Student: What chemical problem does this site pose?

Tutor: The target, a Streptomyces plasmid mobilization protein, offers a long helical surface where leucines, isoleucines and valines lie among charged and polar groups. A binder must cover the greasy stretches without burying unpaired charges.

Student: Here is the target: MIAVRFTAEEKAEIIAAAARRRVYPSGFLGTAGLTAARGSAAPLDSNEQLDAAIDELATLRAQISRVGNNINQIAYIYNSGGQPRPGQLDHALKTLVRTLAVVDTAAHELVRKRV

And here is the starting minibinder, our first template: SEEVAEDLREIAQDLFDIAETLARLIVMPAIDADDAEAIYESIKDVAYEIGILIRLFKEESEDEDEVEDLEEKYEELQEAMKEVKEEIEKKKKR

This is the structural model for those sequences.
């Protein structure tokens, strides 16, 4: 038996991903772990690749929402006459750019697989 | 797939909202020219990704009205970017 700890947020993400695939979280984790160990292994058929793309997009939506909330907080601080912490704007913009890079990778994979 | 199209649309809308907030930040007097430049570069990156997402949404969706709405918002974003670029030039003169 292998045991793993997750934060509450990580657990919720895993449960949601498993639910989208109509499997138990334990089965989802087992498959994901084996796939990673096998080096992103055997090619998936087109249905499995589409399901993976759907899951990736859902995860990206959550990441984008968190970035958007960070930027909205900064805008709210300025509108209220305050100032954000030093480096807070720079950090939020860098996080946005990193998130956009993940979006770009996912979008490229979707285009490549459909062409 | 309808699920893929919905996800693409939601992501594009979230990115439009982020770009709008960033544009409003640029025009605020509290934002100096250096910060405004950094924000503008980020808006350009967001707009680039929105363009890609709209193209993908167009391929996934049969709803031509939604595609047209997204394309119209994209054009409005491009116009807004021109306006905020002019504001940045004003900040550099101060």
């Amino acid at each position: 038996m292998i045991a793993v700890r997750f934060t509450a947020e990580e657990k919720a993400e895993i449960i949601a991903a498993a639910a989208r695939r109509r499997v138990y979280p334990s089965g989802f984790l087992g498959t994901a772990g084996l796939t990673a160990a096998r080096g992103s292994a055997a090619p998936l058929d087109s249905n499995e690749q589409l399901d993976a793309a759907i899951d990736e997009l859902a995860t990206l939506r959550a990441q984008i929402s968190r970035v958007g909330n960070n930027i909205n907080q900064i805008a709210y601080i300025y509108n209220s006459g305050g100032q954000p912490r030093p480096g807070q704007l720079d950090h939020a913009l860098k996080t946005l750019v990193r998130t956009l890079a993940v979006v770009d990778t996912a979008a490229h994979e979707l285009v490549r697989k459909r062409v | 797939s309808e699920e893929v199209a919905e996800d693409l649309r939601e992501i594009a809308q979230d990115l439009f909202d982020i770009a709008e907030t960033l544009a409003r930040l640029i025009v605020m007097p509290a934002i100096d020219a250096d910060d405004a430049e950094a924000i503008y570069e980020s808006i350009k990156d967001v707009a680039y990704e929105i363009g890609i997402l709209i193209r993908l949404f167009k391929e996934e969706s049969e709803d031509e009205d939604e595609v047209e709405d997204l394309e119209e918002k994209y054009e409005e974003l491009q116009e807004a970017m021109k306006e905020v670029k002019e504001e940045i030039e004003k900040k550099k003169k101060r």

Tutor: Its first two helices and their connecting loop lie along that surface. All structures and binding effects here come from computer prediction, not laboratory measurement.

Student: True or false: the binder edits E10→Q, L22→R and A38→W would boost affinity.

Tutor: False; predicted affinity falls sharply. In the template, E10 rests against the target's R61, L22 against its I71, and A38 grazes its L93. The variant has no reliable placement. Burying arginine could be costly, but the edits can't be judged separately.

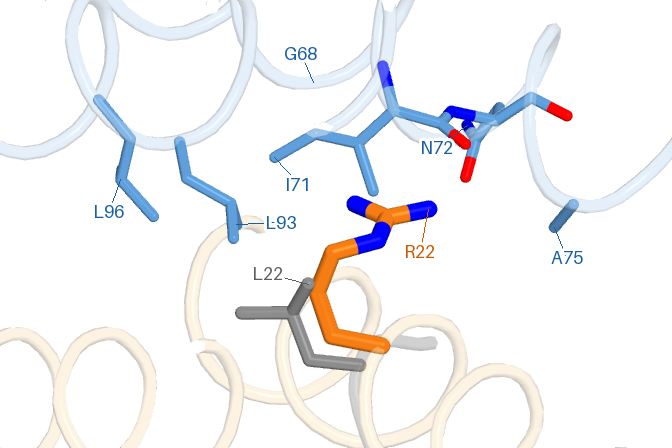
L22→R, overlaid on the template's pose near target I71, L93 and L96, with the old side chain gray, the new one orange and target residues blue. In every panel, a dashed line is a polar contact in that particular model; the text follows the consensus of the predictions, so the two can differ.

Student: Tell me whether I31→V, S42→W and E60→D affect binding.

Tutor: They seem to: predicted binding weakens greatly. Loop residue I31 meets the target's Y78, S42 skims its L93, L96 and V97, and E60 forms a salt bridge with its R114. No dependable pose remains. Tryptophan may be too bulky for serine's place, though both shortened side chains could also matter.

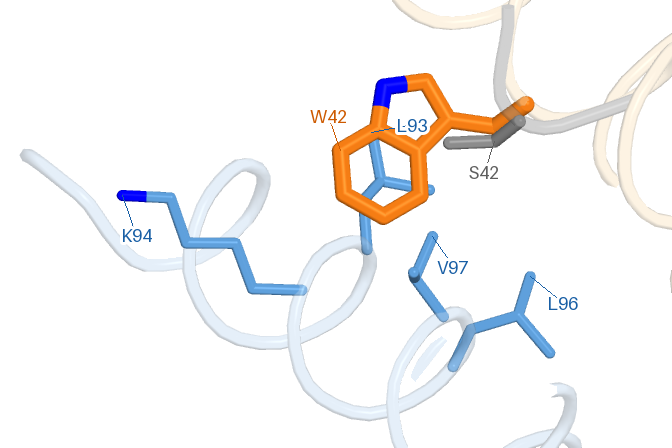
S42→W beside target L93, L96 and V97.

Student: Should E60→M be carried forward?

Tutor: It's optional; predicted binding seems unaffected, so the template stays. Methionine gives up the salt bridge and only brushes the target's R114. Binder E59 pairs with that arginine instead, and L56 reaches target L110, which may compensate.

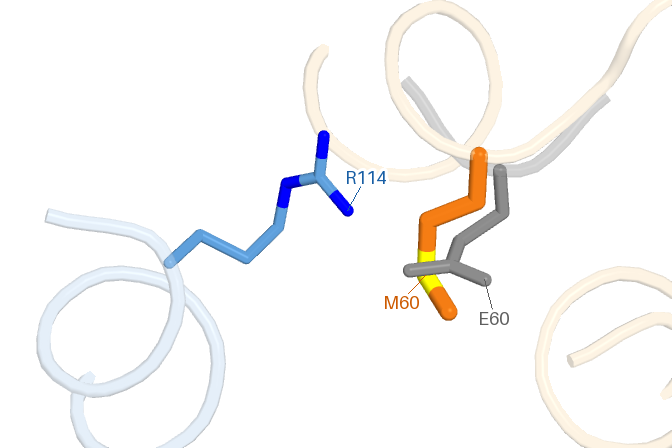
E60→M beside target R114.

Student: Is the variant with L22→R, A30→P and D35→E an upgrade or a downgrade?

Tutor: A large predicted downgrade. The template's L22, A30 and D35 touch the target's I71, Y78 and L89 respectively; the variant's position is uncertain. Arginine at 22 is a suspect again, but proline could also distort the loop.

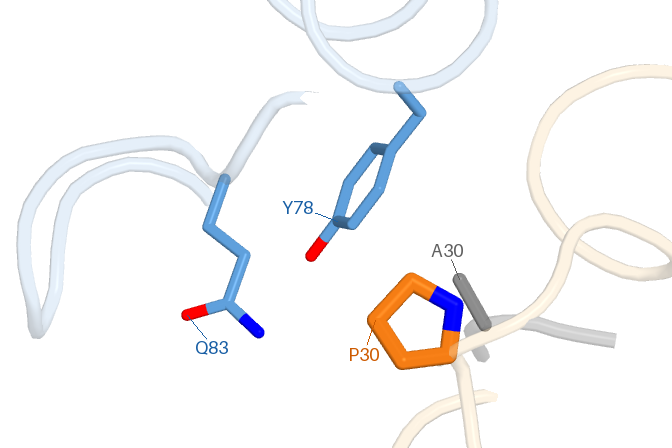
A30→P, overlaid on the template's pose near target Y78 and Q83.

Student: True or false: E3→L would boost affinity.

Tutor: True, predicted affinity goes up, and this becomes the template. Early in the first helix, both side chains lie against the target's I54. The partner is unchanged, but leucine plausibly suits that hydrocarbon better than a charged glutamate does.

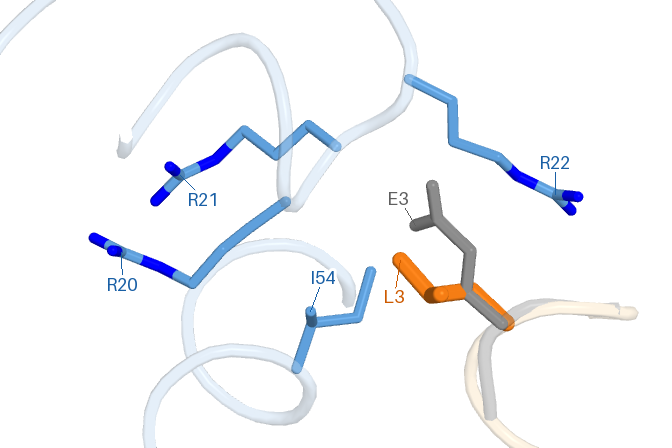
E3→L with target I54, R20, R21 and R22.

Student: Do S1→Y, L25→Y and A30→F affect binding?

Tutor: They seem to: modelled binding weakens greatly. Position 1 loses its faint touch on the target's L50. Tyrosine at 25 keeps target A75 but loses Y78, which F30 meets as alanine did. The binder shifts, perhaps to accommodate the rings.

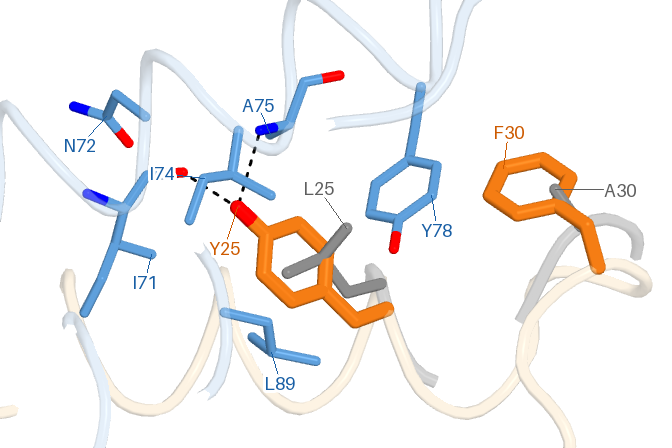
L25→Y and A30→F near target I71, A75 and Y78.

Student: Should we keep E2→Y, D14→Y and S42→F?

Tutor: No; they are predicted to undermine binding severely. E2 has no lasting partner, D14 lies against the target's I64, and S42 sits close to its L93, L96 and V97. The variant finds no convincing pose. Crowding is plausible, though a ring at 42 hasn't been tried alone.

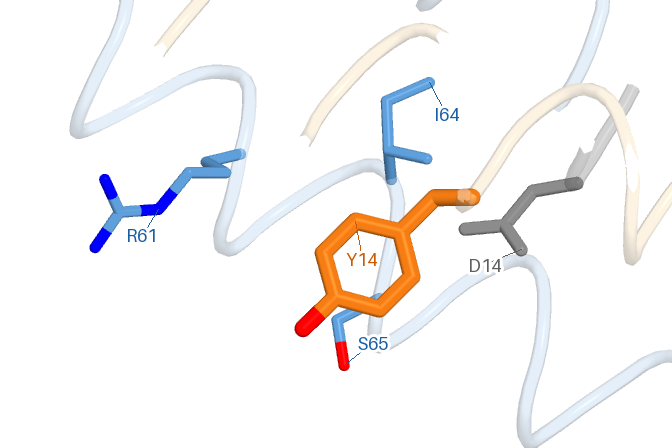
D14→Y near target R61, I64 and S65.

Student: Is E49→S an upgrade or a downgrade?

Tutor: Neither; a predicted sideways move, so we keep the template. In the second helix, E49 packs against the target's L100 and D104, bringing like charges together. Serine trades that packing and repulsion for a hydrogen bond to D104, and the effects may cancel.

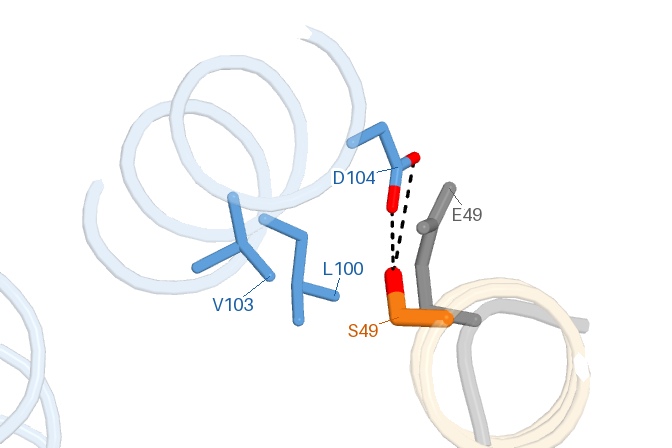
E49→S beside target L100, V103 and D104.

Student: True or false: L8→F, L22→F and E49→Q would boost affinity.

Tutor: False; computed affinity drops steeply. F8 turns glancing contacts into packing against the target's L57, A107 and V111. F22 adds target L93 and L96 to I71, and Q49 keeps glutamate's partners without its charge. Binder D7 loses its packing against target R61. These contacts don't explain the drop; touching more need not mean fitting better.

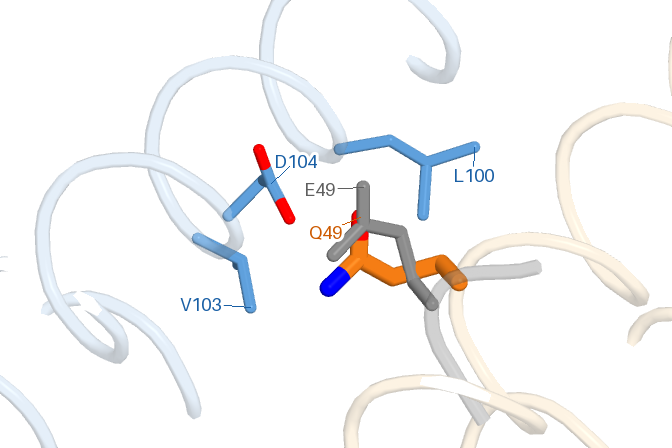
E49→Q beside target L100, V103 and D104.

Student: Tell me whether E62→D affects binding.

Tutor: It doesn't appear to in the prediction, and the template stands. Neither acid makes lasting contact with the target from this loop, so shortening it probably changes little.

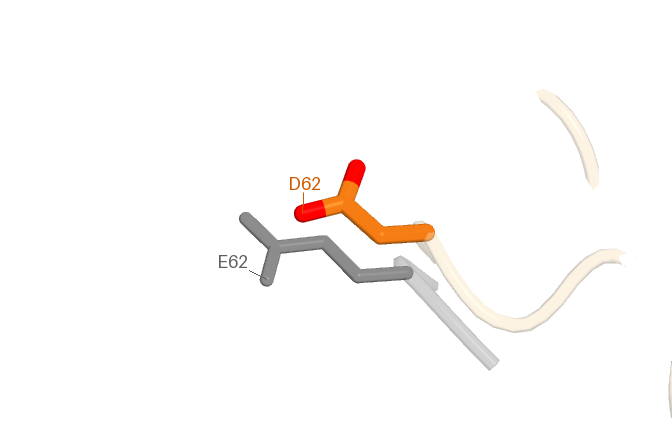
E62→D, with no target residue near enough to show.

Student: Should I39→R, V46→F and Y48→K go forward?

Tutor: No; predicted binding suffers badly. The template's I39 covers the target's L89, V46 covers its L96 and L100, and Y48 grazes its D104. The variant can't be placed reliably. Lysine might suit that aspartate, but arginine and a rigid ring could disrupt the neighbouring hydrophobic packing.

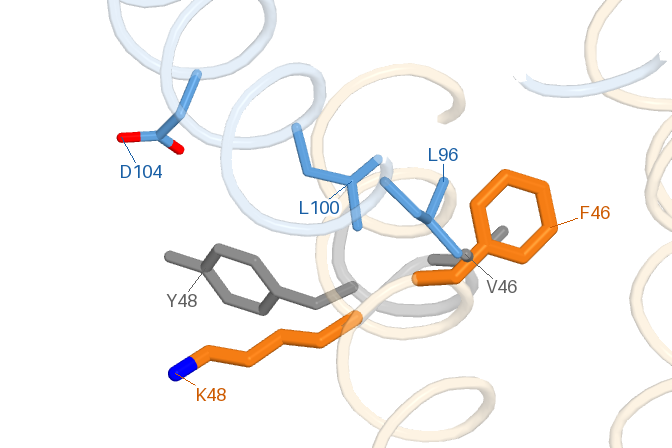
V46→F and Y48→K, overlaid on the template's pose near target L96, L100 and D104.

Student: Is I52→L an upgrade or a downgrade?

Tutor: Neither, by prediction, so it isn't kept. Isoleucine skims the target's D104, A107 and H108. Leucine settles against A107, while binder V4 reaches target L110. Either greasy shape seems acceptable here.

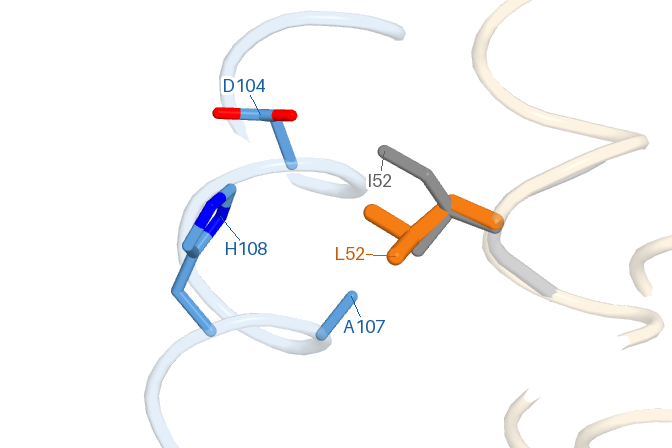
I52→L beside target D104, A107 and H108.

Student: True or false: L15→M would boost affinity.

Tutor: False; predicted affinity stays level, and the template is unchanged. Leucine meets the target's L100, whereas flexible methionine meets its I64. Binder L56 also loses target V111. Swapping one hydrophobic partner for another apparently brings no net gain.

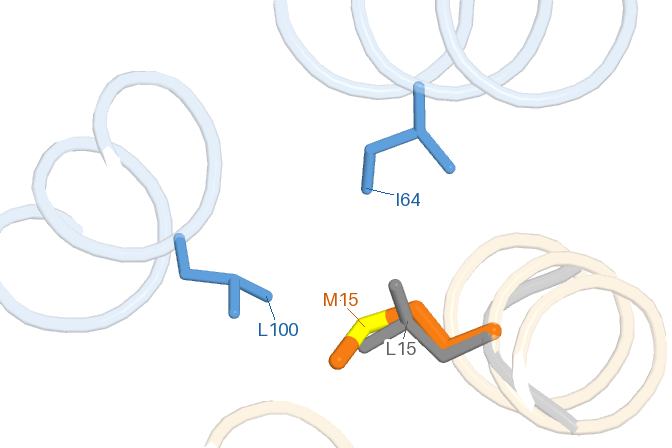
L15→M with target I64 and L100.

Student: Do E2→K, D35→E and V46→F affect binding?

Tutor: They seem to: predicted binding is much weaker. Position 2 still has no lasting partner, E35 loosens aspartate's contact with the target's L89 while grazing its Y78, and F46 keeps target L96 and L100. Binder L22 gains target L96, while D7 loses packing against target R61. Phenylalanine at 46 accompanies another large loss, but so does glutamate at 35; the cause is unresolved.

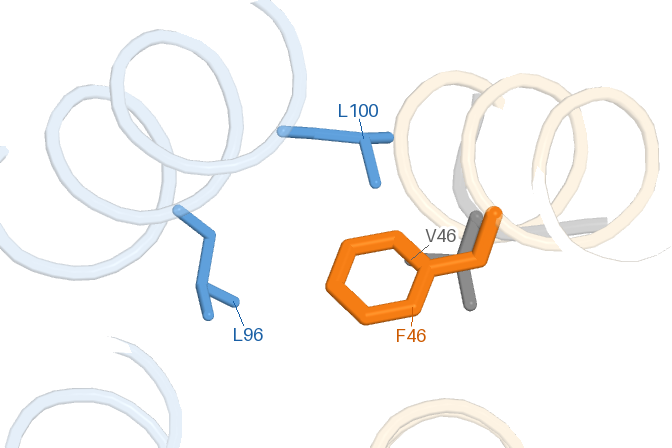
V46→F beside target L96 and L100.

Student: Should we adopt E60→I?

Tutor: Optional; computed binding seems unaffected, so we leave it out. The salt bridge to the target's R114 disappears, and isoleucine finds no lasting partner. Together with the methionine result, this suggests the bridge is dispensable.

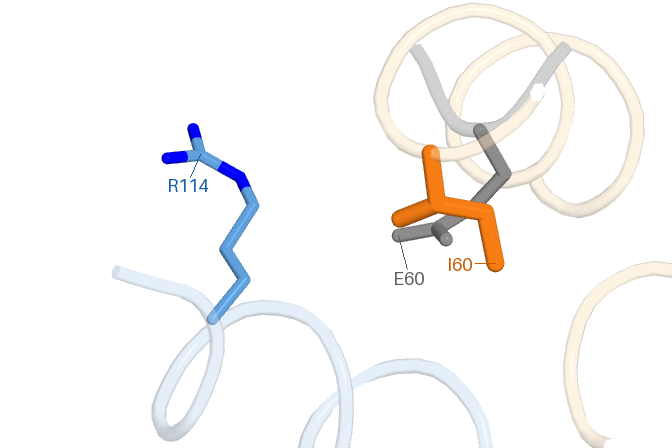
E60→I near target R114.

Student: Is I11→A an upgrade or a downgrade?

Tutor: A predicted downgrade. From the first helix, isoleucine packs against the target's R61 and I64, which alanine hardly reaches. The binder shifts, and its D14 loses I64 too. A lone methyl group probably leaves this space underfilled.

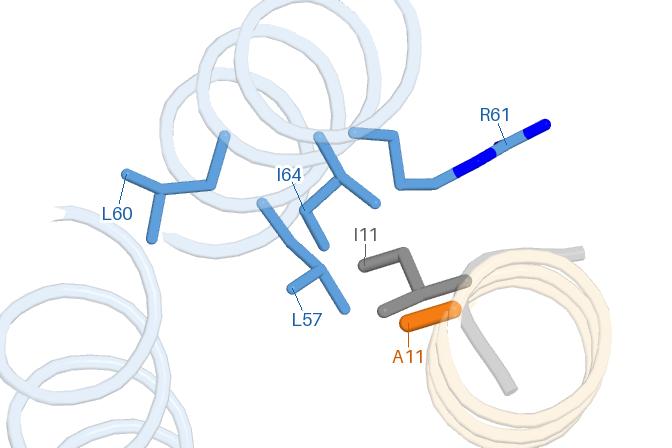
I11→A near target L57, L60, R61 and I64.

Student: True or false: T21→N would boost affinity.

Tutor: False; predicted affinity goes down. Threonine both hydrogen-bonds to the target's N72 and packs against its I71. Asparagine keeps only the hydrogen bond, suggesting that threonine's methyl group matters at this mixed patch.

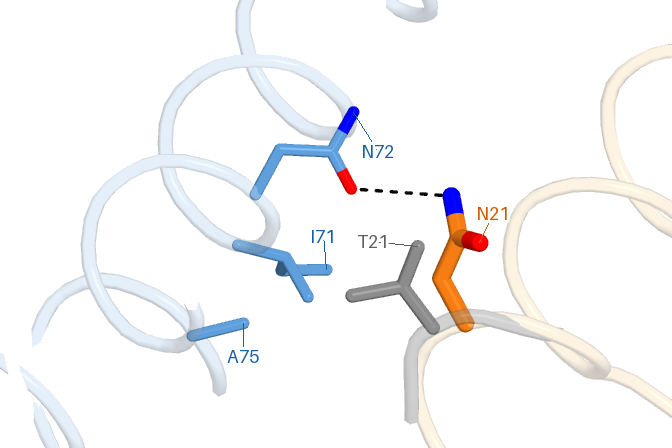
T21→N beside target I71, N72 and A75.

Student: Tell me whether I11→V affects binding.

Tutor: It doesn't appear to in the prediction; the template stays. Valine trades isoleucine's packing for light contact with the target's L60, I64 and V103. Binder V4 and L8 gain target L110 and A107, and the salt bridge to target R61 passes from D7 to D14. Unlike alanine, valine may retain enough bulk for these adjustments to compensate.

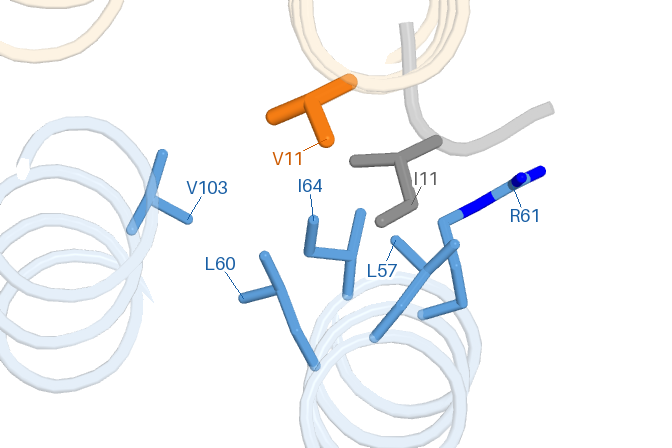
I11→V near target L60, R61, I64 and V103.

Student: Should L25→I, A30→Y and V46→L be carried forward?

Tutor: Yes; they are predicted to boost binding and give a new template. I25 keeps the target's A75 and Y78, Y30 leaves Y78 to brush its Q83, and L46 keeps its L96 and L100. Leucine may fill that space better than valine, but no edit can take sole credit. Binder V4 and L8 gain target L110 and A107, while D7 leaves target L57 and yields R61 to D14. Much the same rearrangement accompanies I11→V, so it can't by itself explain the gain.

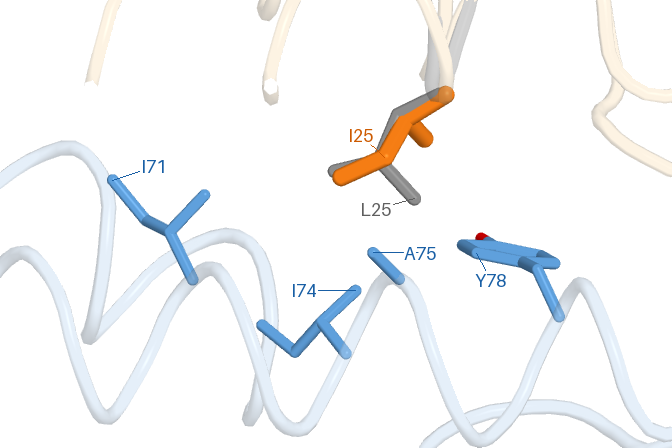
L25→I, with the previous binder overlaid on the new pose, near target I71, I74, A75 and Y78.

Student: Which design is best overall?

Tutor: This last template, carrying E3→L, L25→I, A30→Y and V46→L: SELVAEDLREIAQDLFDIAETLARIIVMPYIDADDAEAIYESIKDLAYEIGILIRLFKEESEDEDEVEDLEEKYEELQEAMKEVKEEIEKKKKR

It is predicted to bind far better than the start, with a confidently modelled interface. In that complex, binder E6 meets target I15, D7 hydrogen-bonds to target S26, and E10, I11 and D14 meet target Y24. L3 no longer shows packing against target I54, so that explanation for its benefit remains tentative.

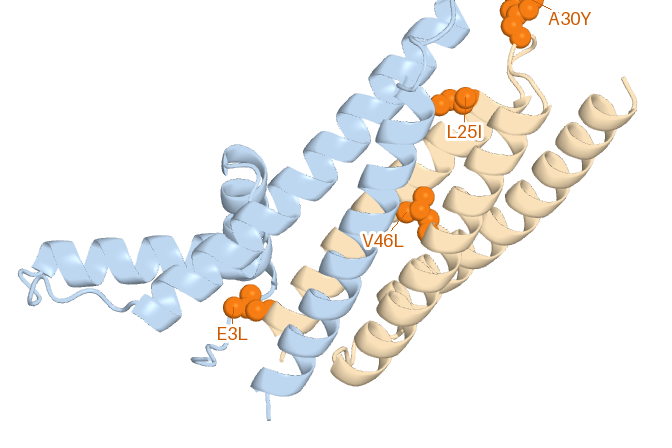
The final complex, with the target pale blue, the binder pale orange and side chains differing from the start as orange spheres.

Student: So what does this target want from a binder?

Tutor: The predictions favor a long run of medium-sized aliphatic side chains. Binder L15, I18 and L46 cover the target's L96 and L100; L22 meets its I71; I25, M28 and I31 gather at its Y78; and I39, L53 and L56 meet its L89, V103 and V111 respectively. Leucine is favored over glutamate at binder position 3, isoleucine or valine over alanine at 11, and threonine over asparagine at 21. I25, Y30 and L46 are supported as a set.

Binder E10 and D14 pair with target R61, whereas the acids at 49 and 60 look replaceable. The predictions argue against stripping away packing at 11 or 21. More tentatively, since these edits only come in groups, they discourage arginine at 22 or 39 and aromatic rings at 8, 14, 22, 25, 42 or 46.